Variants of a minibinder against a histidine kinase/HSP90-like ATPase domain

The target was a histidine kinase/HSP90-like ATPase domain-containing protein, of which the sequence used may be a single domain. The site was a mostly helical surface with some adjoining loops, mixing exposed leucines with acidic and basic side chains.

Target sequence: MSTARQTRPADGTGVRSAAGARAHAEATVRARWDSEGRTPHQQDMIDLSLVVSELVTNAILHGGGLAGFEVRTTGEGVRISVHDHSDVIPEAAGGTGELPAVHRGSGYGWPLVIRLARDIDVRRRPGGGKTVSVLVPLRDAPA

Starting sequence of the 65-residue minibinder: GMEEIVERVMKELEKDFIFTDRMKRVYKNMGRHLLRRLDINEKELLPFMESAVISMSDIFAGDLQ

Backbone model:
Amino acid sequence: MSTARQTRPADGTGVRSAAGARAHAEATVRARWDSEGRTPHQQDMIDLSLVVSELVTNAILHGGGLAGFEVRTTGEGVRISVHDHSDVIPEAAGGTGELPAVHRGSGYGWPLVIRLARDIDVRRRPGGGKTVSVLVPLRDAPA
Amino acid sequence: GMEEIVERVMKELEKDFIFTDRMKRVYKNMGRHLLRRLDINEKELLPFMESAVISMSDIFAGDLQ
């Protein structure tokens, strides 16, 4: 009988780090593409890795922790959703991807995400915190 | 050209970060990708690469142990 139940606080998915999130996103994409006889374009997988890393690191360092991480493949690529604990909507998320005049090593993650991803959506969660959702376009690898 | 830009950016980053040879290869490949993908210059590449190094540092945790 395997009924031992663990009650854990709310991170929900088991993904707790940028590395874990990258691994989960890459595995999800590769499994889906493989099931359809496809291979994702290597260069777009670099974009995916960068976008996931920036979003999850922002949640951990500036969003009060990672509350959840979801990956959903689409016809154009993959949608990444990162849930955190901060109600603060980053001003940079609405920008054009231009580099801010901000201190080196700070504030450059959003410009990178804006340049690499599409359909960026940032919304407050009903129970607190926010969700950042972006589309990373993924082409098939060349024949 | 592109290789010289990436080399200079890596040398600038080495002022604040320690890179193994494997890390250098990965980040140089990433730098070339960003130059082509974003159509940016060296001045623009540096802060993007710094952000990437910070956000991806856990991938190489074993390299620095």

The binder's second helix ran past target Q43, D47 and L50 toward R115 and L116. Its third helix stretched from target L99 and Y108, across E54, to A19 and R22. All structures, and all verdicts on whether an edit helped binding, hurt it or left it alone, were computed rather than measured. Each variant was compared with the parent sequence, the best design at that point, and its edits were kept only if it ranked higher.

1. L38D with S55H was predicted to be damaging. Binder L38, in helix 2, had rested against target R115, while binder S55, in helix 3, had sat among target S53, E54 and T57 and hydrogen-bonded to E54. The variant could not be placed reliably. Losing the leucine's nonpolar surface or crowding the serine's niche could each have been responsible.

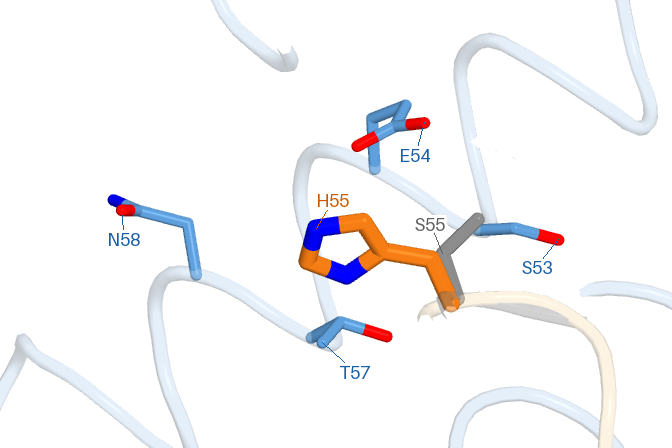
S55H overlaid on the parent's pose near target S53, E54 and T57, with the old side chain gray, the new one orange and target residues blue. The close-ups each come from a single predicted structure, whose polar contacts are dashed; some don't hold up in repeat predictions, and the text doesn't count them.

2. H33Q was predicted to be severely damaging. This helix 2 histidine had hydrogen-bonded to target Q43 and D47 while lying against Q43 and I46. Glutamine can also form hydrogen bonds, so the ring's shape may have mattered, although the new complex was too uncertain to show this.

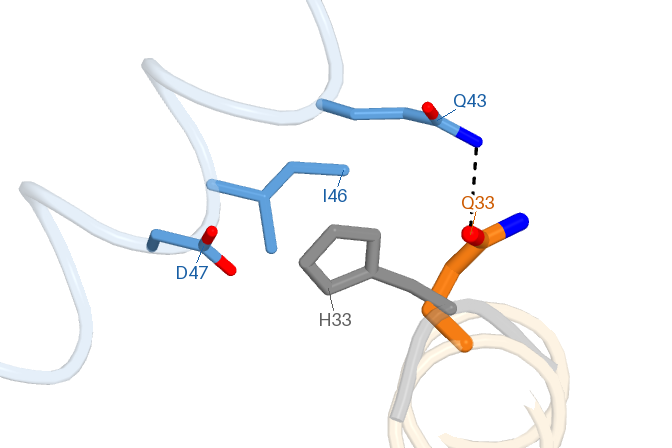
H33Q beside target Q43, I46 and D47.

3. Combining H33K with E50Y also came out as highly damaging in the prediction. Binder E50, in helix 3, had formed a salt bridge with target R104, which tyrosine cannot do. Lysine might in principle have paired with target D47, but no dependable binding mode emerged, and the two effects could not be separated.

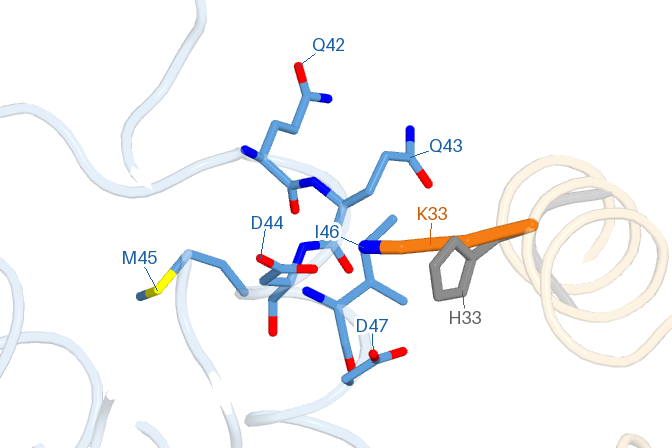
H33K overlaid on the parent's pose near target Q43, I46 and D47.

4. E12Q and E44V together were predicted to be tolerated. Binder position 12, in helix 1, had no persistent target contact either way, and valine at 44, in helix 3, touched target L99 as glutamate had. Elsewhere, binder F48 gained contact with target R115, while binder L38 lost its backbone hydrogen bond to that arginine and binder E50 lost its salt bridge. With no net gain, the parent sequence stood.

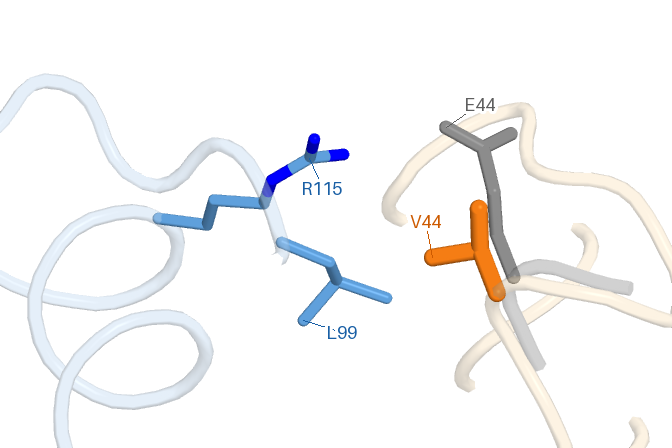
E44V with target L99 and R115.

5. Prediction marked H33W as strongly damaging. Tryptophan retains a ring and a hydrogen-bond donor, but it is much larger than the histidine that had fitted against target Q43, I46 and D47. Its placement was unresolved. Taken with the glutamine result, this suggested a need for histidine's particular size and polar geometry.

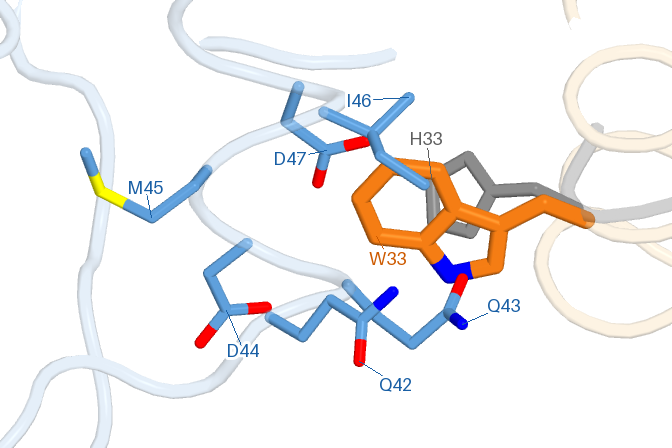
H33W superimposed on the parent's pose beside target Q43, I46 and D47.

6. D58Q was predicted to be neutral. The aspartate, late in binder helix 3, had made a salt bridge with target R22 and a hydrogen bond to the backbone of target A19. Glutamine held no lasting contact, so those interactions apparently added little, perhaps because water competed for them.

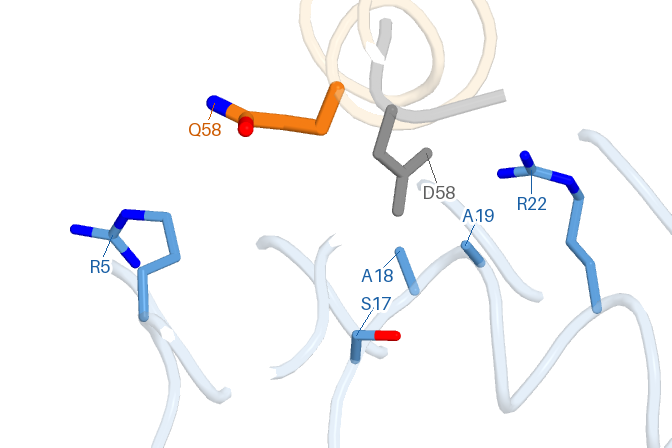
D58Q near target A18, A19 and R22.

7. M30F was likewise tolerated in the calculation. In binder helix 2, methionine had leaned on target L50, whereas phenylalanine met target I46. One hydrophobic contact seemingly substituted for another, and the edit was not kept.

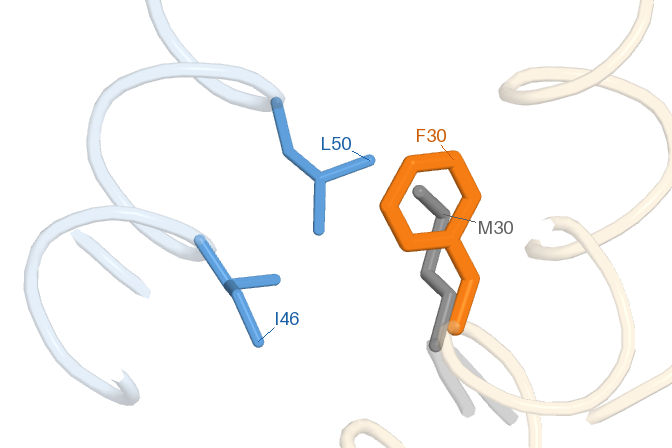
M30F with target I46 and L50.

8. The triple edit L46D, P47M and D58L, all in helix 3, was predicted to be damaging. Binder L46 had only grazed target R104, binder P47 had lain against target L99 and Y108, and binder D58 had paired with target R22. Without a trustworthy model of the new complex, the loss could not be traced to any one edit.

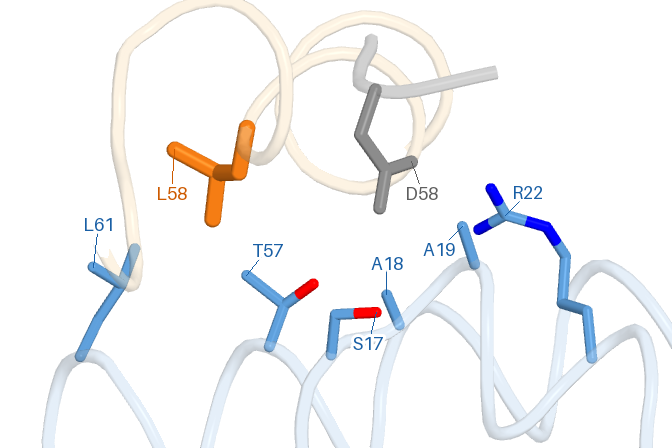
D58L overlaid on the parent's pose near target A18, A19 and R22.

9. For F48W, the predicted effect was severely damaging. The phenylalanine, in binder helix 3, had nestled against target L99, P111 and L112. The variant's position on the target was uncertain, but a plausible reading was that this hydrophobic patch suited a phenyl ring better than the larger indole.

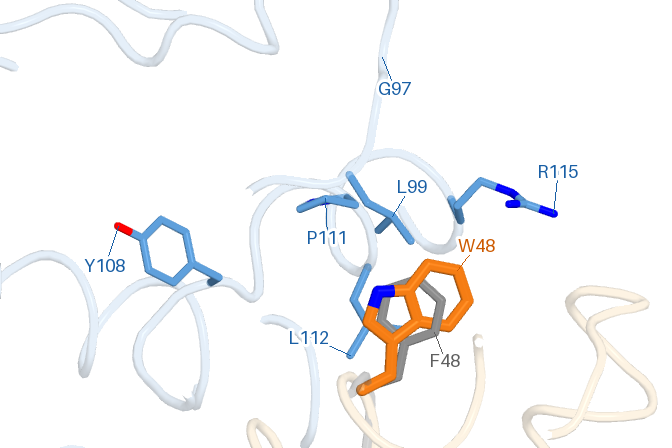
F48W among target L99, Y108, P111 and L112.

10. Pairing P47A with F48W was predicted to be very damaging too. Alanine replaced the binder proline that had touched target L99 and Y108, and again no convincing arrangement was found. Any backbone freedom gained next door was apparently not enough to accommodate tryptophan.

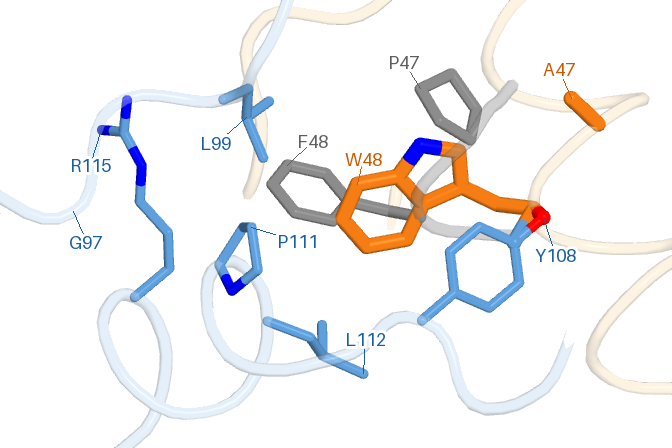
P47A and F48W with target L99, Y108, P111 and L112.

11. H33N, E50R and D58M were together computed to be heavily damaging. They removed the binder histidine that had bonded to target Q43 and D47, along with the acids that had paired with target R104 and R22. The complex could not be modelled with confidence. Earlier single edits made H33N the leading suspect, though an arginine facing target R104 could have added repulsion.

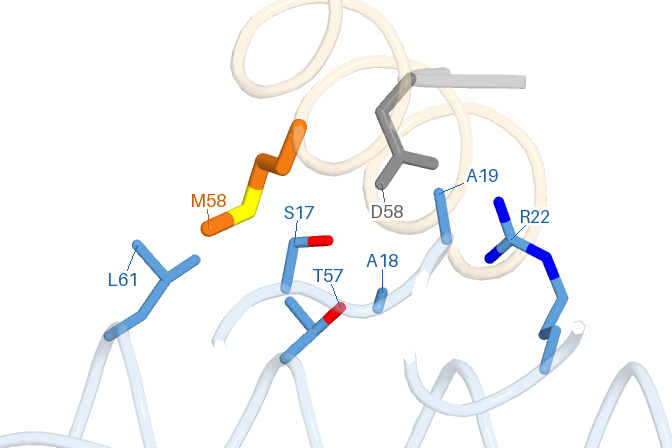
D58M superimposed on the parent's pose beside target A18, A19 and R22.

12. P47G with A52V was predicted to be strongly advantageous, and both helix 3 edits entered the parent sequence. Alanine at 52 had scarcely reached target L50 and E54, whereas valine settled against L50. Glycine at 47 gave up most of the proline's contacts, only brushing target Y108, which binder F48 now engaged. Binder E12 and L46 picked up target R104, while binder M30 left target L50 and binder L38 lost its backbone hydrogen bond. Better hydrophobic filling, relief from proline's constraints, or both could have explained the gain.

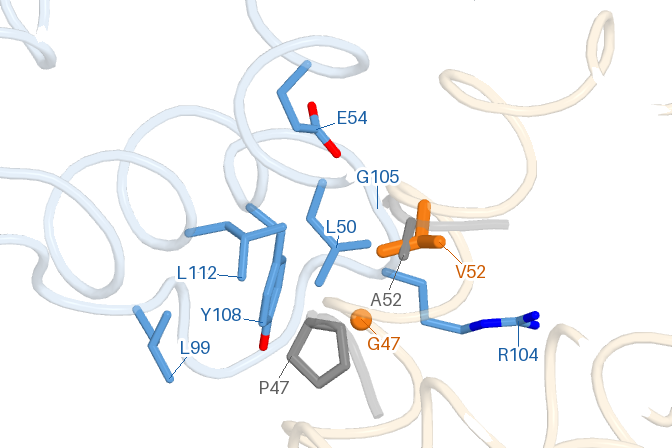
P47G and A52V with target L50, E54, L99 and Y108.

13. I59E was advantageous by prediction and was carried forward. The isoleucine, late in binder helix 3, had lain against target R22. Glutamate made no consistent contact in this model, though binder M30 returned to target L50. The contacts did not clearly explain the gain, but an acid may have suited the arginine's surroundings better than a hydrophobic group.

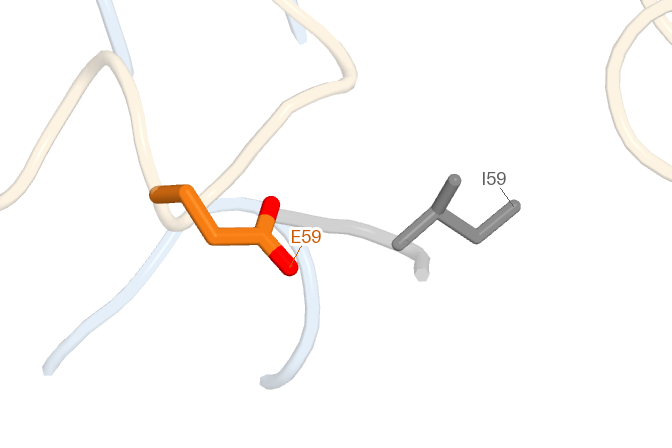
I59E with the old binder overlaid on the new pose and no target residue near enough to draw.

14. In the updated parent sequence, F48W was predicted to be severely damaging. This time the complex could be examined: tryptophan kept the phenylalanine's contacts with target L99, P111, L112 and R115 but lost Y108. Binder S51 also came away from target Y108, and binder E44 from target L99, suggesting that the larger ring disturbed the seating of helix 3.

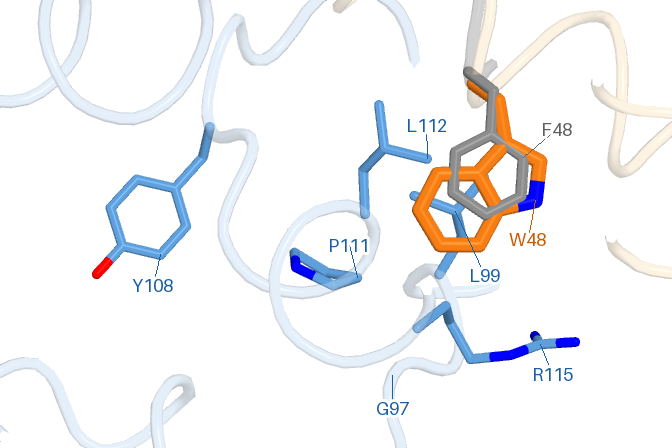
F48W against target L99, Y108, P111, L112 and R115.

15. I54F plus M56E, both in helix 3, had a very damaging predicted effect. Binder I54 had lacked a stable contact, and phenylalanine merely skimmed target L61. Glutamate at 56 kept methionine's contact with target R22 and added a salt bridge. However, binder S55 lost its close fit to target E54 and its backbone hydrogen bond with target T57, and binder F48 lost target R115. These losses may have outweighed the new charge pair.

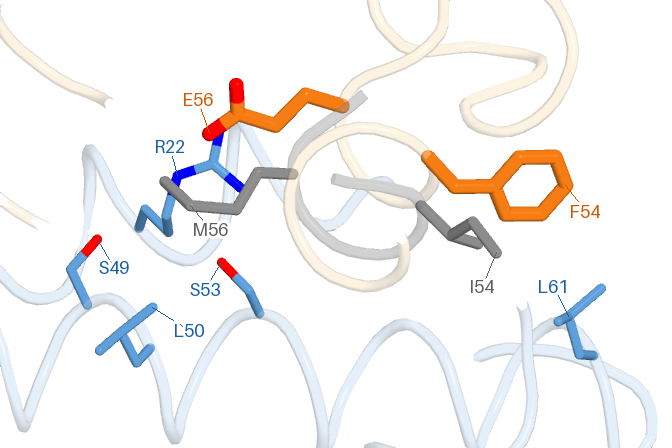
I54F and M56E with target R22, S53 and L61.

16. M30I, E44L and E50I were jointly predicted to be advantageous, and all three joined the parent sequence. Binder I30 still met target L50, and binder L44 still met target L99. Binder I50 gave up the glutamate's salt bridge to target R104 and hydrogen bond to the target G105 backbone, retaining only a glancing touch on G105. A better hydrophobic match was possible, but no single edit could take the credit.

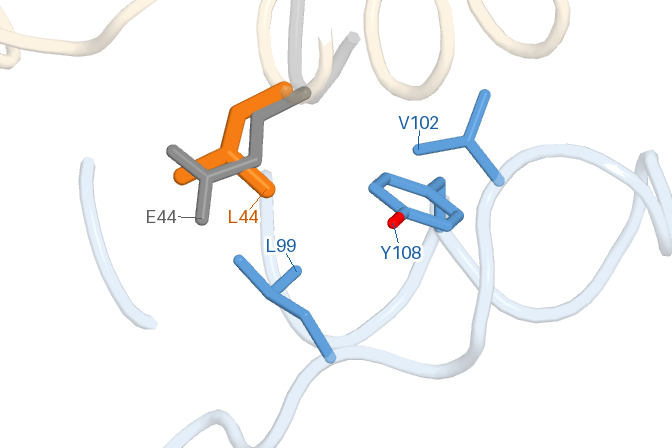
E44L near target L99, V102 and Y108.

17. On its own, M56E was predicted to be damaging. Methionine had simply rested on target R22, while glutamate added a salt bridge there and a hydrogen bond to target S53. Packing shifted elsewhere: binder L38 and L44 gained contacts, but binder L34, F48 and D58 lost their fit against target L50, L99 and A18, respectively. That rearrangement, or the cost of stripping water from a carboxylate, may have exceeded the value of the new bonds.

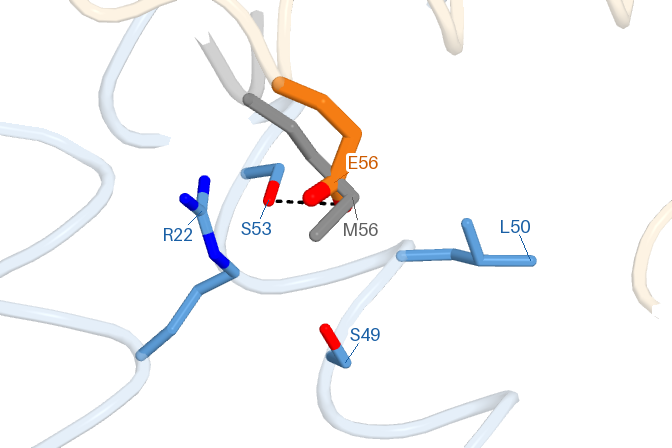
M56E beside target R22, L50 and S53.

18. S55Q was computed to be damaging. Glutamine remained among target S53, E54 and T57 and added a hydrogen bond to T57, but lost the serine's hydrogen bond to target E54 and backbone bond with target R22. This niche seemed to prefer a small hydroxyl side chain, consistent with the earlier variant containing S55H.

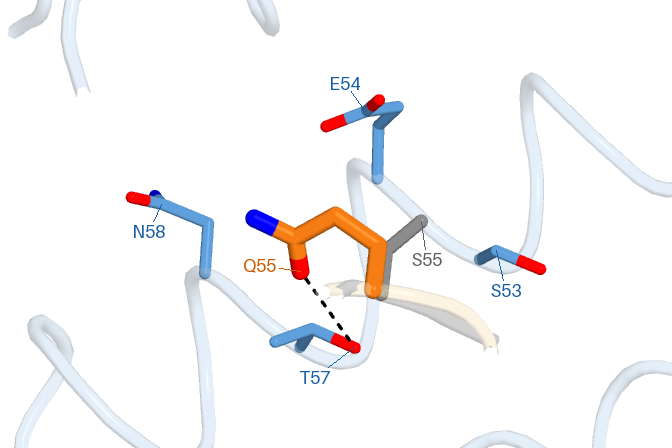
S55Q among target S53, E54 and T57.

19. The reversion L44E was predicted to be tolerated, leaving the parent sequence unchanged. Either side chain lay against target L99, and with glutamate present, binder I50 fitted more closely against target R104 and G105. Leucine at 44 therefore seemed dispensable, pointing to M30I, E50I or both as the source of the gain in variant 16.

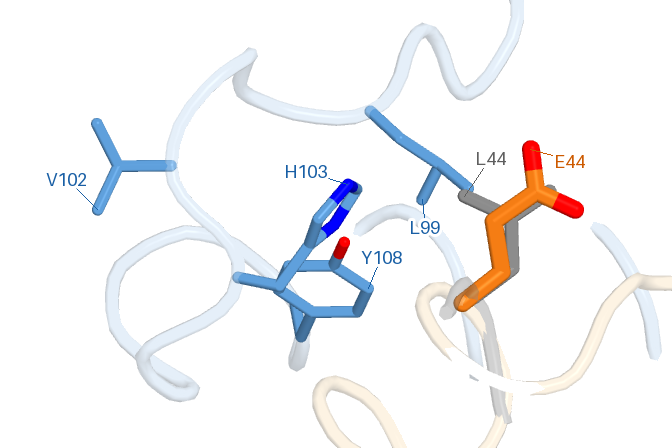
L44E near target L99, V102 and Y108.

The best design was variant 16, which carried M30I, E44L, P47G, E50I, A52V and I59E. It ranked far above the start, with a confidently predicted interface. In this final model, binder E59 did form a salt bridge with target R22.

Final sequence: GMEEIVERVMKELEKDFIFTDRMKRVYKNIGRHLLRRLDINEKLLLGFMISVVISMSDEFAGDLQ

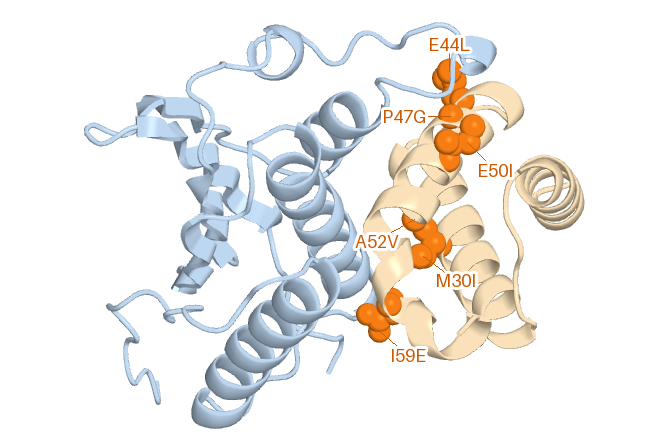
The final complex, with the target pale blue, the binder pale orange and side chains that differ from the start shown as orange spheres.

Overall, the predictions favored a binder with histidine at 33 against target Q43 and D47, phenylalanine at 48 on the patch around target P111 and L112, and a small serine at 55 beside target E54. Binder R37 and S51 supplied further polar contacts but were never varied. Glycine at binder 47 together with valine at 52 gave the largest predicted gain, and target L50 ended up covered by the hydrophobic binder residues I30, L34 and V52. Near target R22, the predictions preferred glutamate at binder 59 but methionine at 56. Binder positions 30, 44 and 58 allowed some variety, and 50 did not need an acid. The predictions argued against replacing binder H33, enlarging F48 or S55, or putting glutamate at 56, even though it formed a salt bridge there.